Scientist: The target is a bacterial cysteine-rich CPCC domain-containing protein: MMKKGEYLCPCCMNYSLSTEREYEVCSICGWEDDPVQFDDPDFYGGANQMSLNDARKCFEKYTNINCKKIKA

The starting antibody Fv, numbered sequentially along each chain, is: VH: QVQLVQSGAEVKKPGSSVKVSCKASGGTFSKWVISWVRQAPGQGLEYLGWIDINHGKTKYNEKFKGRVTITADKSTSTAYMELSSLRSEDTAVYYCARLDWYQPREEDPEDYWGQGTMVTVSS VL: DVVMTQSPLSLPVTLGQPASISCRSSQSLVTSKGNTYFYWFQQRPGQSPRRLIYKGSNRDSGVPDRFSGSGSGTDFTLKISRVEAEDVGVYYCMQAHQFPPTFGQGTKLEIK

Colleague: All structures and binding effects here are computed predictions, not measurements.

Scientist: The first mutant is heavy W50M/K59E, in CDR-H2. Heavy W50 grazes target Y23 and G45 to A47, while heavy K59 hydrogen-bonds to the target backbone at G46 and N48. Upgrade or downgrade?

Colleague: A large predicted downgrade. No reliable bound arrangement emerges. Glutamate cannot donate lysine's hydrogen bonds, which may matter, but either change could be responsible.

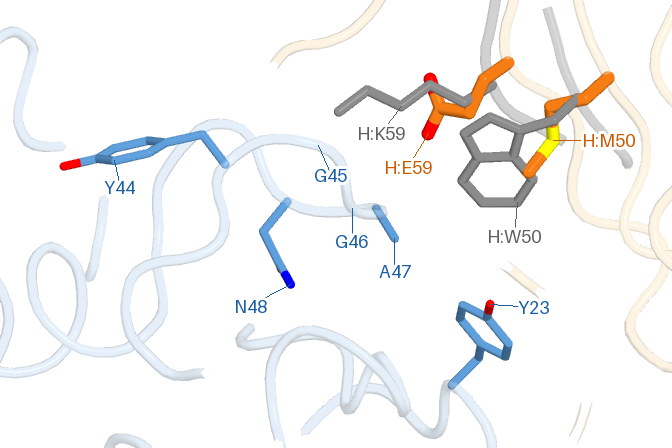
Heavy W50M/K59E near target Y23 and Y44 to N48, with old side chains gray, new ones orange and target residues blue. Only one of the repeated predictions is pictured each time, with dashes for its possible hydrogen bonds; the text counts only contacts that most of the models share.

Scientist: Heavy K57 lies against target Y23 and forms a salt bridge with E32. Is heavy K57D enhancing, neutral or detrimental?

Colleague: Strongly detrimental to predicted affinity. The antibody cannot be placed with confidence, plausibly because an attraction to target E32 becomes a repulsion.

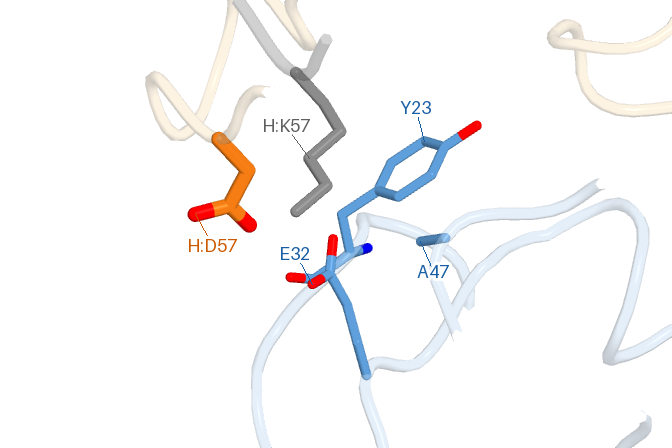
Heavy K57D with target Y23, E32 and A47.

Scientist: Next is heavy N54R/light H97L. Heavy N54 only brushes target E22. Light H97, in CDR-L3, rests on target Y44 and hydrogen-bonds to the backbone of D42, Y44 and G45. Would I regret ordering it?

Colleague: No, predicted binding improves, and this becomes the parent sequence. Heavy R54 forms a salt bridge with target E22, while light L97 packs against F43 and keeps the backbone bond to Y44. Heavy W50 and K57 also gain contacts along target G45 to A47. Charge pairing and nonpolar packing may both help, but their shares can't be separated.

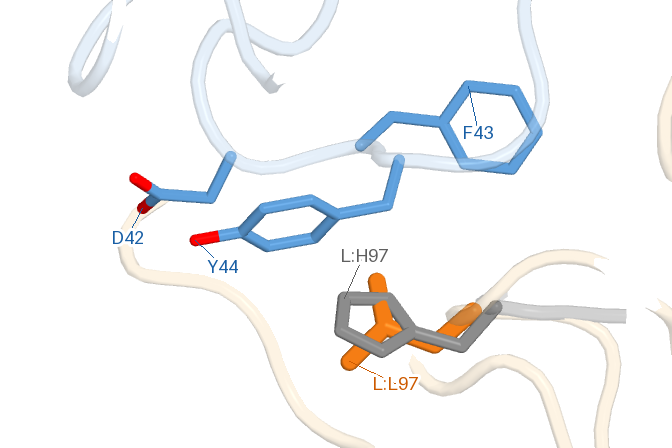
Light H97L with target D42, F43 and Y44.

Scientist: Light Q98 sits against target Y44. Would you keep light Q98Y or drop it?

Colleague: Keep it; modelled binding improves, so it joins the parent sequence. The tyrosine touches target Y44 and A72, and heavy R105 gains a salt bridge with target E22. A broad ring probably offers Y44 a better packing surface.

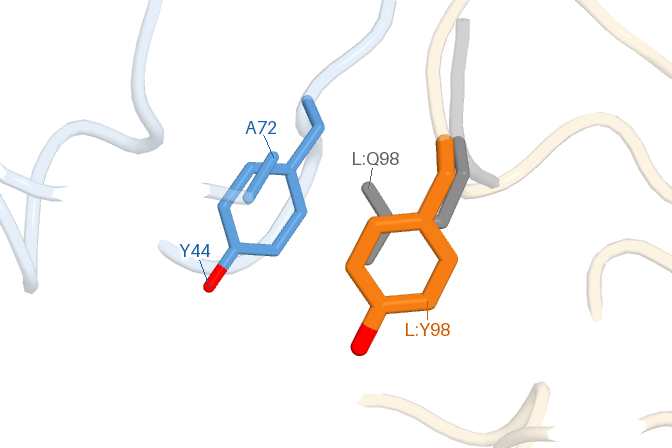
Light Q98Y with target Y44 and A72.

Scientist: Light Y37, in CDR-L1, hydrogen-bonds to target D40, and both it and light L97 contact target F43. Which way does binding move with light Y37T/L97D?

Colleague: Sharply downward, in the prediction. There is no trustworthy complex to inspect. Threonine may be too short to reach target D40, and aspartate seems ill suited beside F43 and the acidic D42, though neither change is isolated.

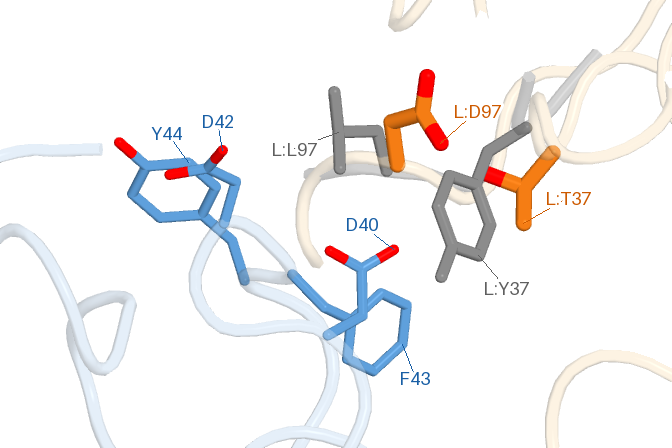
Light Y37T/L97D laid onto the parent sequence's pose, with target D40, D42, F43 and Y44.

Scientist: Light K33 leans on target D40 and P41, and light Y98 on target Y44 and A72. Is light K33G/Y98Q an upgrade or a downgrade?

Colleague: A predicted downgrade. Glycine merely skims target D42, and glutamine keeps only Y44. Heavy R105 loses its salt bridge, and light L97 leaves target F43. Reduced packing at either changed position could account for it.

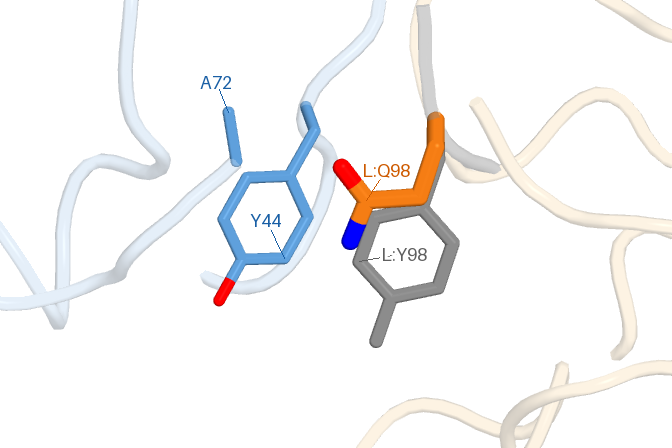
Light Y98Q with target Y44 and A72.

Scientist: Light T31, in CDR-L1, hydrogen-bonds to target D40 and nestles against D40 and D42. How would you classify light T31Y?

Colleague: Highly detrimental to computed affinity. Tyrosine still touches both aspartates, but the hydrogen bond goes, as does the contact between heavy W101 and target F43. Its hydroxyl probably sits too far out to replace threonine's.

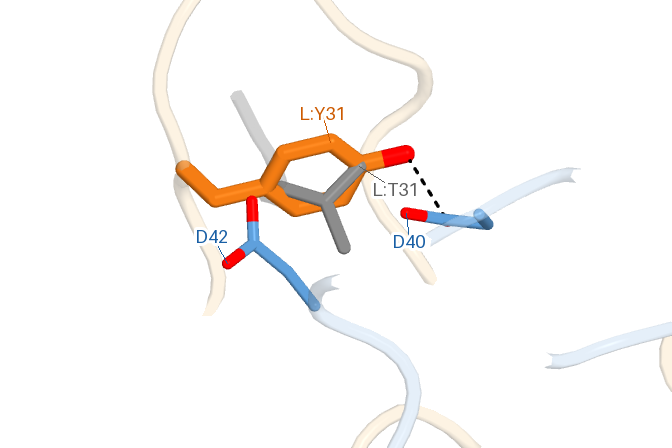
Light T31Y with target D40 and D42.

Scientist: Back to light K33, lying along target D40 and P41. Is light K33R an order I'd regret?

Colleague: Not really; expected binding is about the same. Arginine keeps those contacts and adds a hydrogen bond to the target's D39 backbone, without evident benefit. Either long, positive side chain seems to serve, and the parent sequence retains lysine.

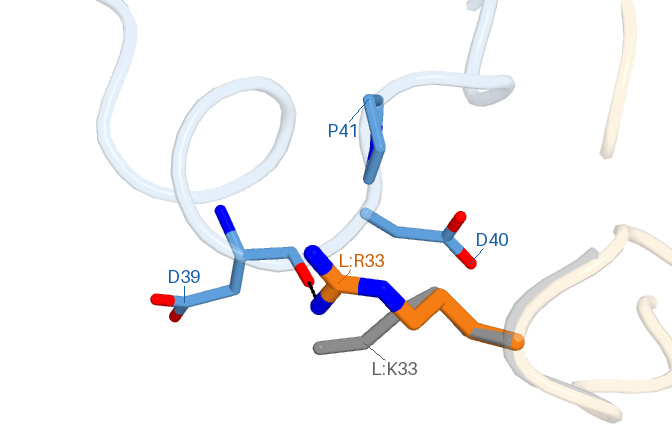
Light K33R with target D39, D40 and P41.

Scientist: Light T31L replaces the threonine that bonds to target D40 with leucine. Keep or drop?

Colleague: Drop it; predicted binding suffers. Leucine touches only target D42. Light S32 loses a backbone hydrogen bond to that residue, and light K33 comes off target D40 and P41. Together with the tyrosine mutant, this suggests that a small hydrogen-bond donor seats the loop.

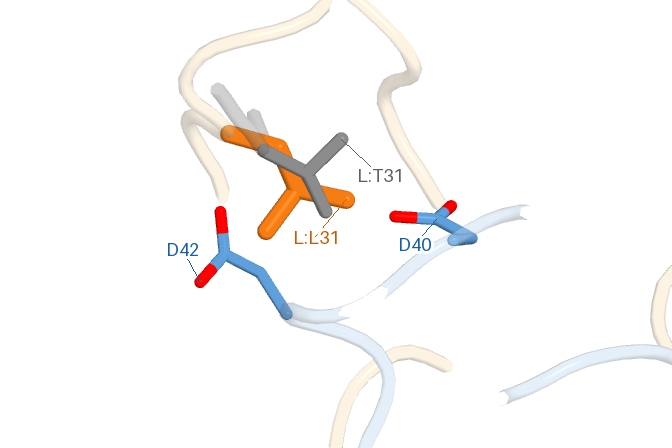
Light T31L with target D40 and D42.

Scientist: Light Y98 contacts target Y44 and A72. Where does binding go with light Y98E?

Colleague: Downward, as modelled. Glutamate retains target Y44 but not A72, and heavy W50 and K59 lose bonds to the target backbone at G45 and Y44, respectively. Like glutamine, it probably packs less well than a ring.

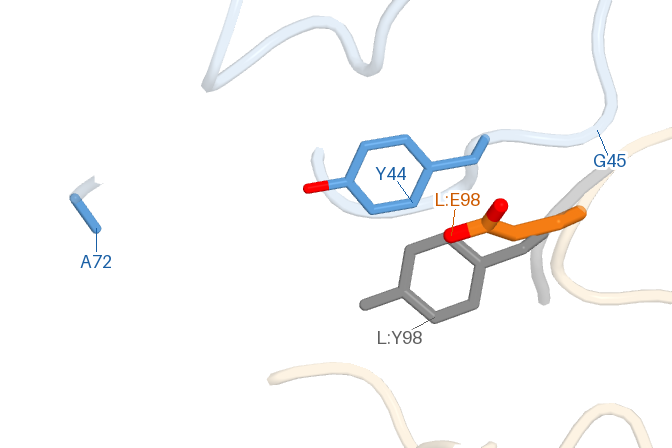
Light Y98E with target Y44, G45 and A72.

Scientist: Heavy D52, in CDR-H2, touches target Y23 and hydrogen-bonds to it. Is heavy D52V a step up or down?

Colleague: A predicted step up, and it enters the parent sequence. Valine gives up the hydrogen bond but stays against target Y23, which heavy P104 now also contacts. Heavy K59 and light F99 lose packing on target G46 and G45, respectively. Nonpolar surroundings may suit Y23 better than a carboxylate, which is costly to strip of water.

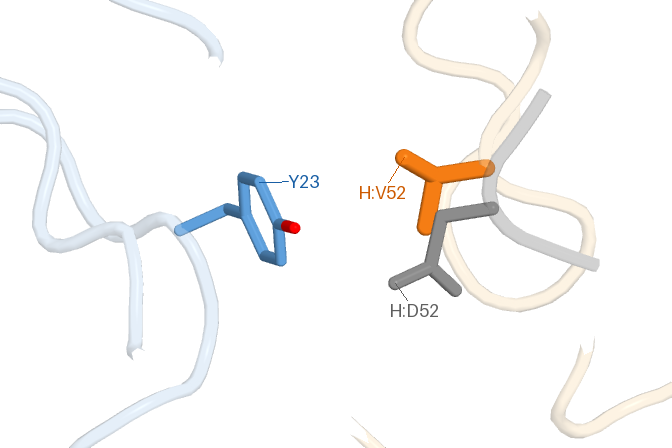
Heavy D52V with target Y23.

Scientist: Heavy K57 now pairs with target E32 and touches A47. Is heavy K57R enhancing, neutral or detrimental?

Colleague: Neutral for predicted affinity, so lysine stays. Arginine preserves the salt bridge and bonds to the target's A47 backbone, while heavy K59 loses its bond to target Y44. Given the aspartate mutant, positive charge appears to be what matters.

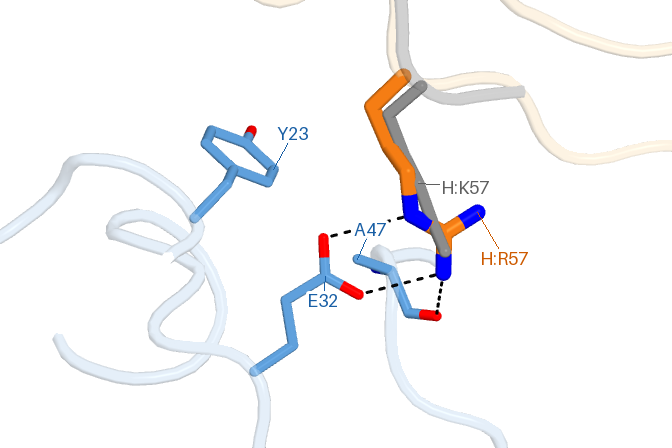
Heavy K57R with target Y23, E32 and A47.

Scientist: Light K33 covers target D40 and P41, and light L97 meets target F43. Would I be sorry to order light K33G/L97T?

Colleague: Probably; computed binding gets much worse. Glycine hardly reaches target D40, and threonine keeps the backbone bond to Y44 but loses F43. Heavy R105 also loses its bond to the target's R21 backbone. Both smaller side chains give up packing, so the cost may be shared.

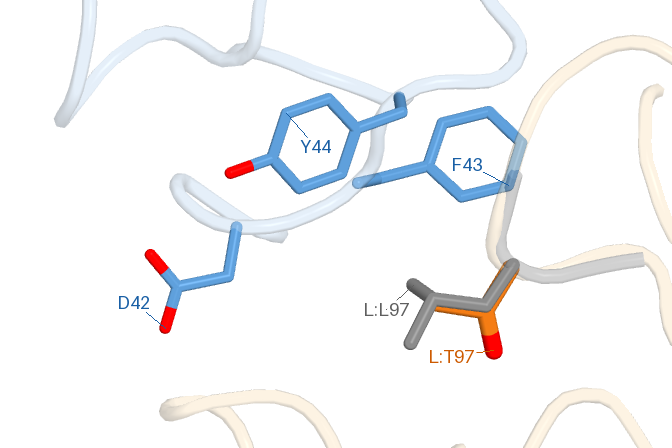
Light L97T with target D42, F43 and Y44.

Scientist: Light L97Y alone replaces that leucine, which touches target F43 and bonds to the Y44 backbone. Keep it or let it go?

Colleague: Let it go; modelled binding weakens. Tyrosine spreads over target D42 to Y44 and adds hydrogen bonds to the target backbone, although heavy K59 loses target Y44 and light K33 loses target D40. The contacts don't clearly explain the decline.

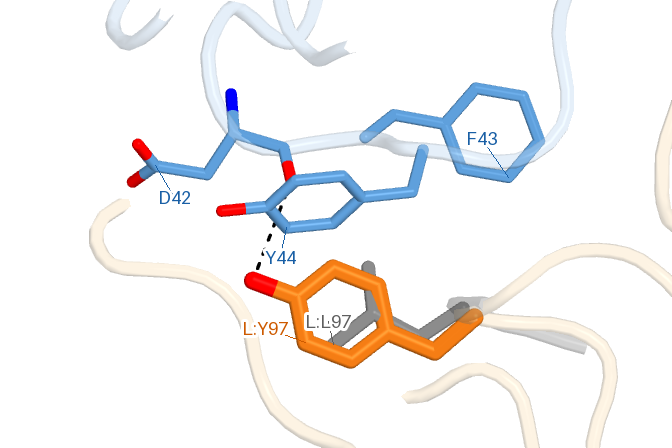
Light L97Y with target D42, F43 and Y44.

Scientist: Heavy R54 pairs with target E22, and light L97 sits on target F43. Which direction does binding take with heavy R54S/light L97R?

Colleague: It stays roughly flat in the prediction, and the parent sequence stands. Serine makes no lasting contact, and heavy P104 leaves target Y23. Light R97 trades target F43 for a bond to the D42 backbone. A gain near that acidic stretch might offset the lost salt bridge, or both changes might matter little.

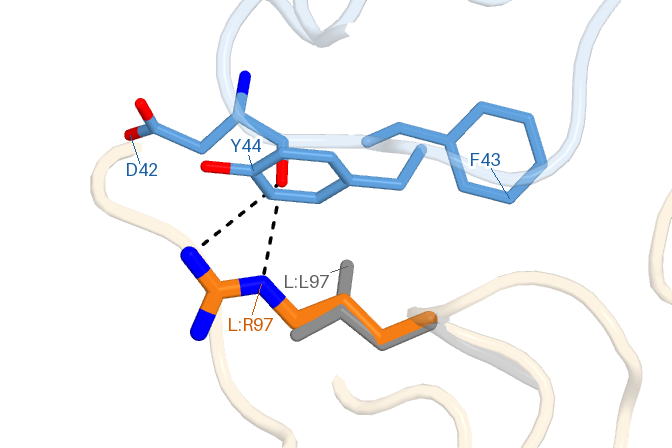
Light L97R with target D42, F43 and Y44.

Scientist: Heavy Q103, in CDR-H3, has only glancing contact with target V36. Is heavy Q103K an upgrade or a downgrade?

Colleague: A predicted downgrade. Lysine finds no stable partner, and heavy W50, K59 and W101 lose contacts along target F43 to G45. Heavy R105 also comes close to the like-charged target R21, so the harm may be indirect.

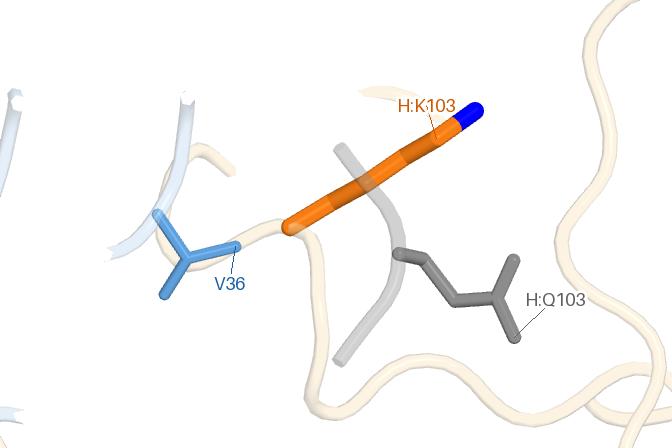
Heavy Q103K with target V36.

Scientist: Which design comes out best overall?

Colleague: The one carrying heavy D52V/N54R and light H97L/Q98Y. It is predicted to bind far better than the start, with a confidently modelled interface: VH: QVQLVQSGAEVKKPGSSVKVSCKASGGTFSKWVISWVRQAPGQGLEYLGWIVIRHGKTKYNEKFKGRVTITADKSTSTAYMELSSLRSEDTAVYYCARLDWYQPREEDPEDYWGQGTMVTVSS VL: DVVMTQSPLSLPVTLGQPASISCRSSQSLVTSKGNTYFYWFQQRPGQSPRRLIYKGSNRDSGVPDRFSGSGSGTDFTLKISRVEAEDVGVYYCMQALYFPPTFGQGTKLEIK

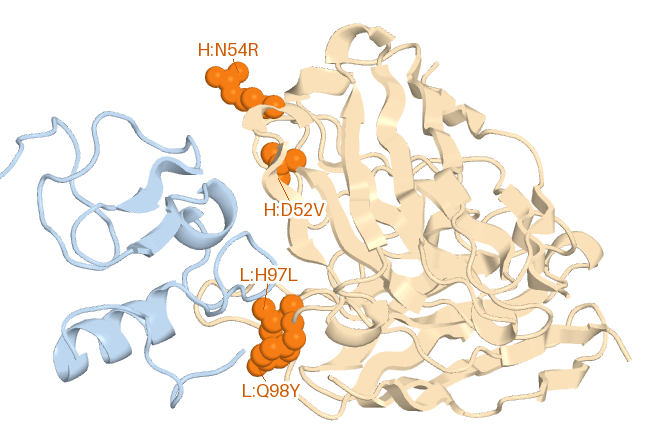
The whole final complex, with the target pale blue, the binder pale orange and side chains that differ from the start as orange spheres.

Scientist: So what does this target want from a binder?

Colleague: The predictions favor nonpolar packing on its aromatic residues: heavy V52 and P104 on target Y23, light L97 and heavy W101 on target F43, and light Y98 on target Y44. Its acidic residues favor positive or hydrogen-bonding partners: lysine or arginine at heavy 57 for target E32, and a small donor, threonine, at light 31 for target D40, with lysine or arginine alongside at light 33. Heavy R54 and R105 pair with target E22, although heavy S54 with light R97 is a comparable alternative.

The favored interface also keeps heavy W50 and K59 bonding to the target backbone, heavy Y102 to target Y23 and D34, and light Y37 to target D40. The predictions argue against acids at heavy 52, heavy 57 or light 98, bulk at light 31, tyrosine at light 97 and lysine at heavy 103. Extra contacts alone do not ensure better predicted binding.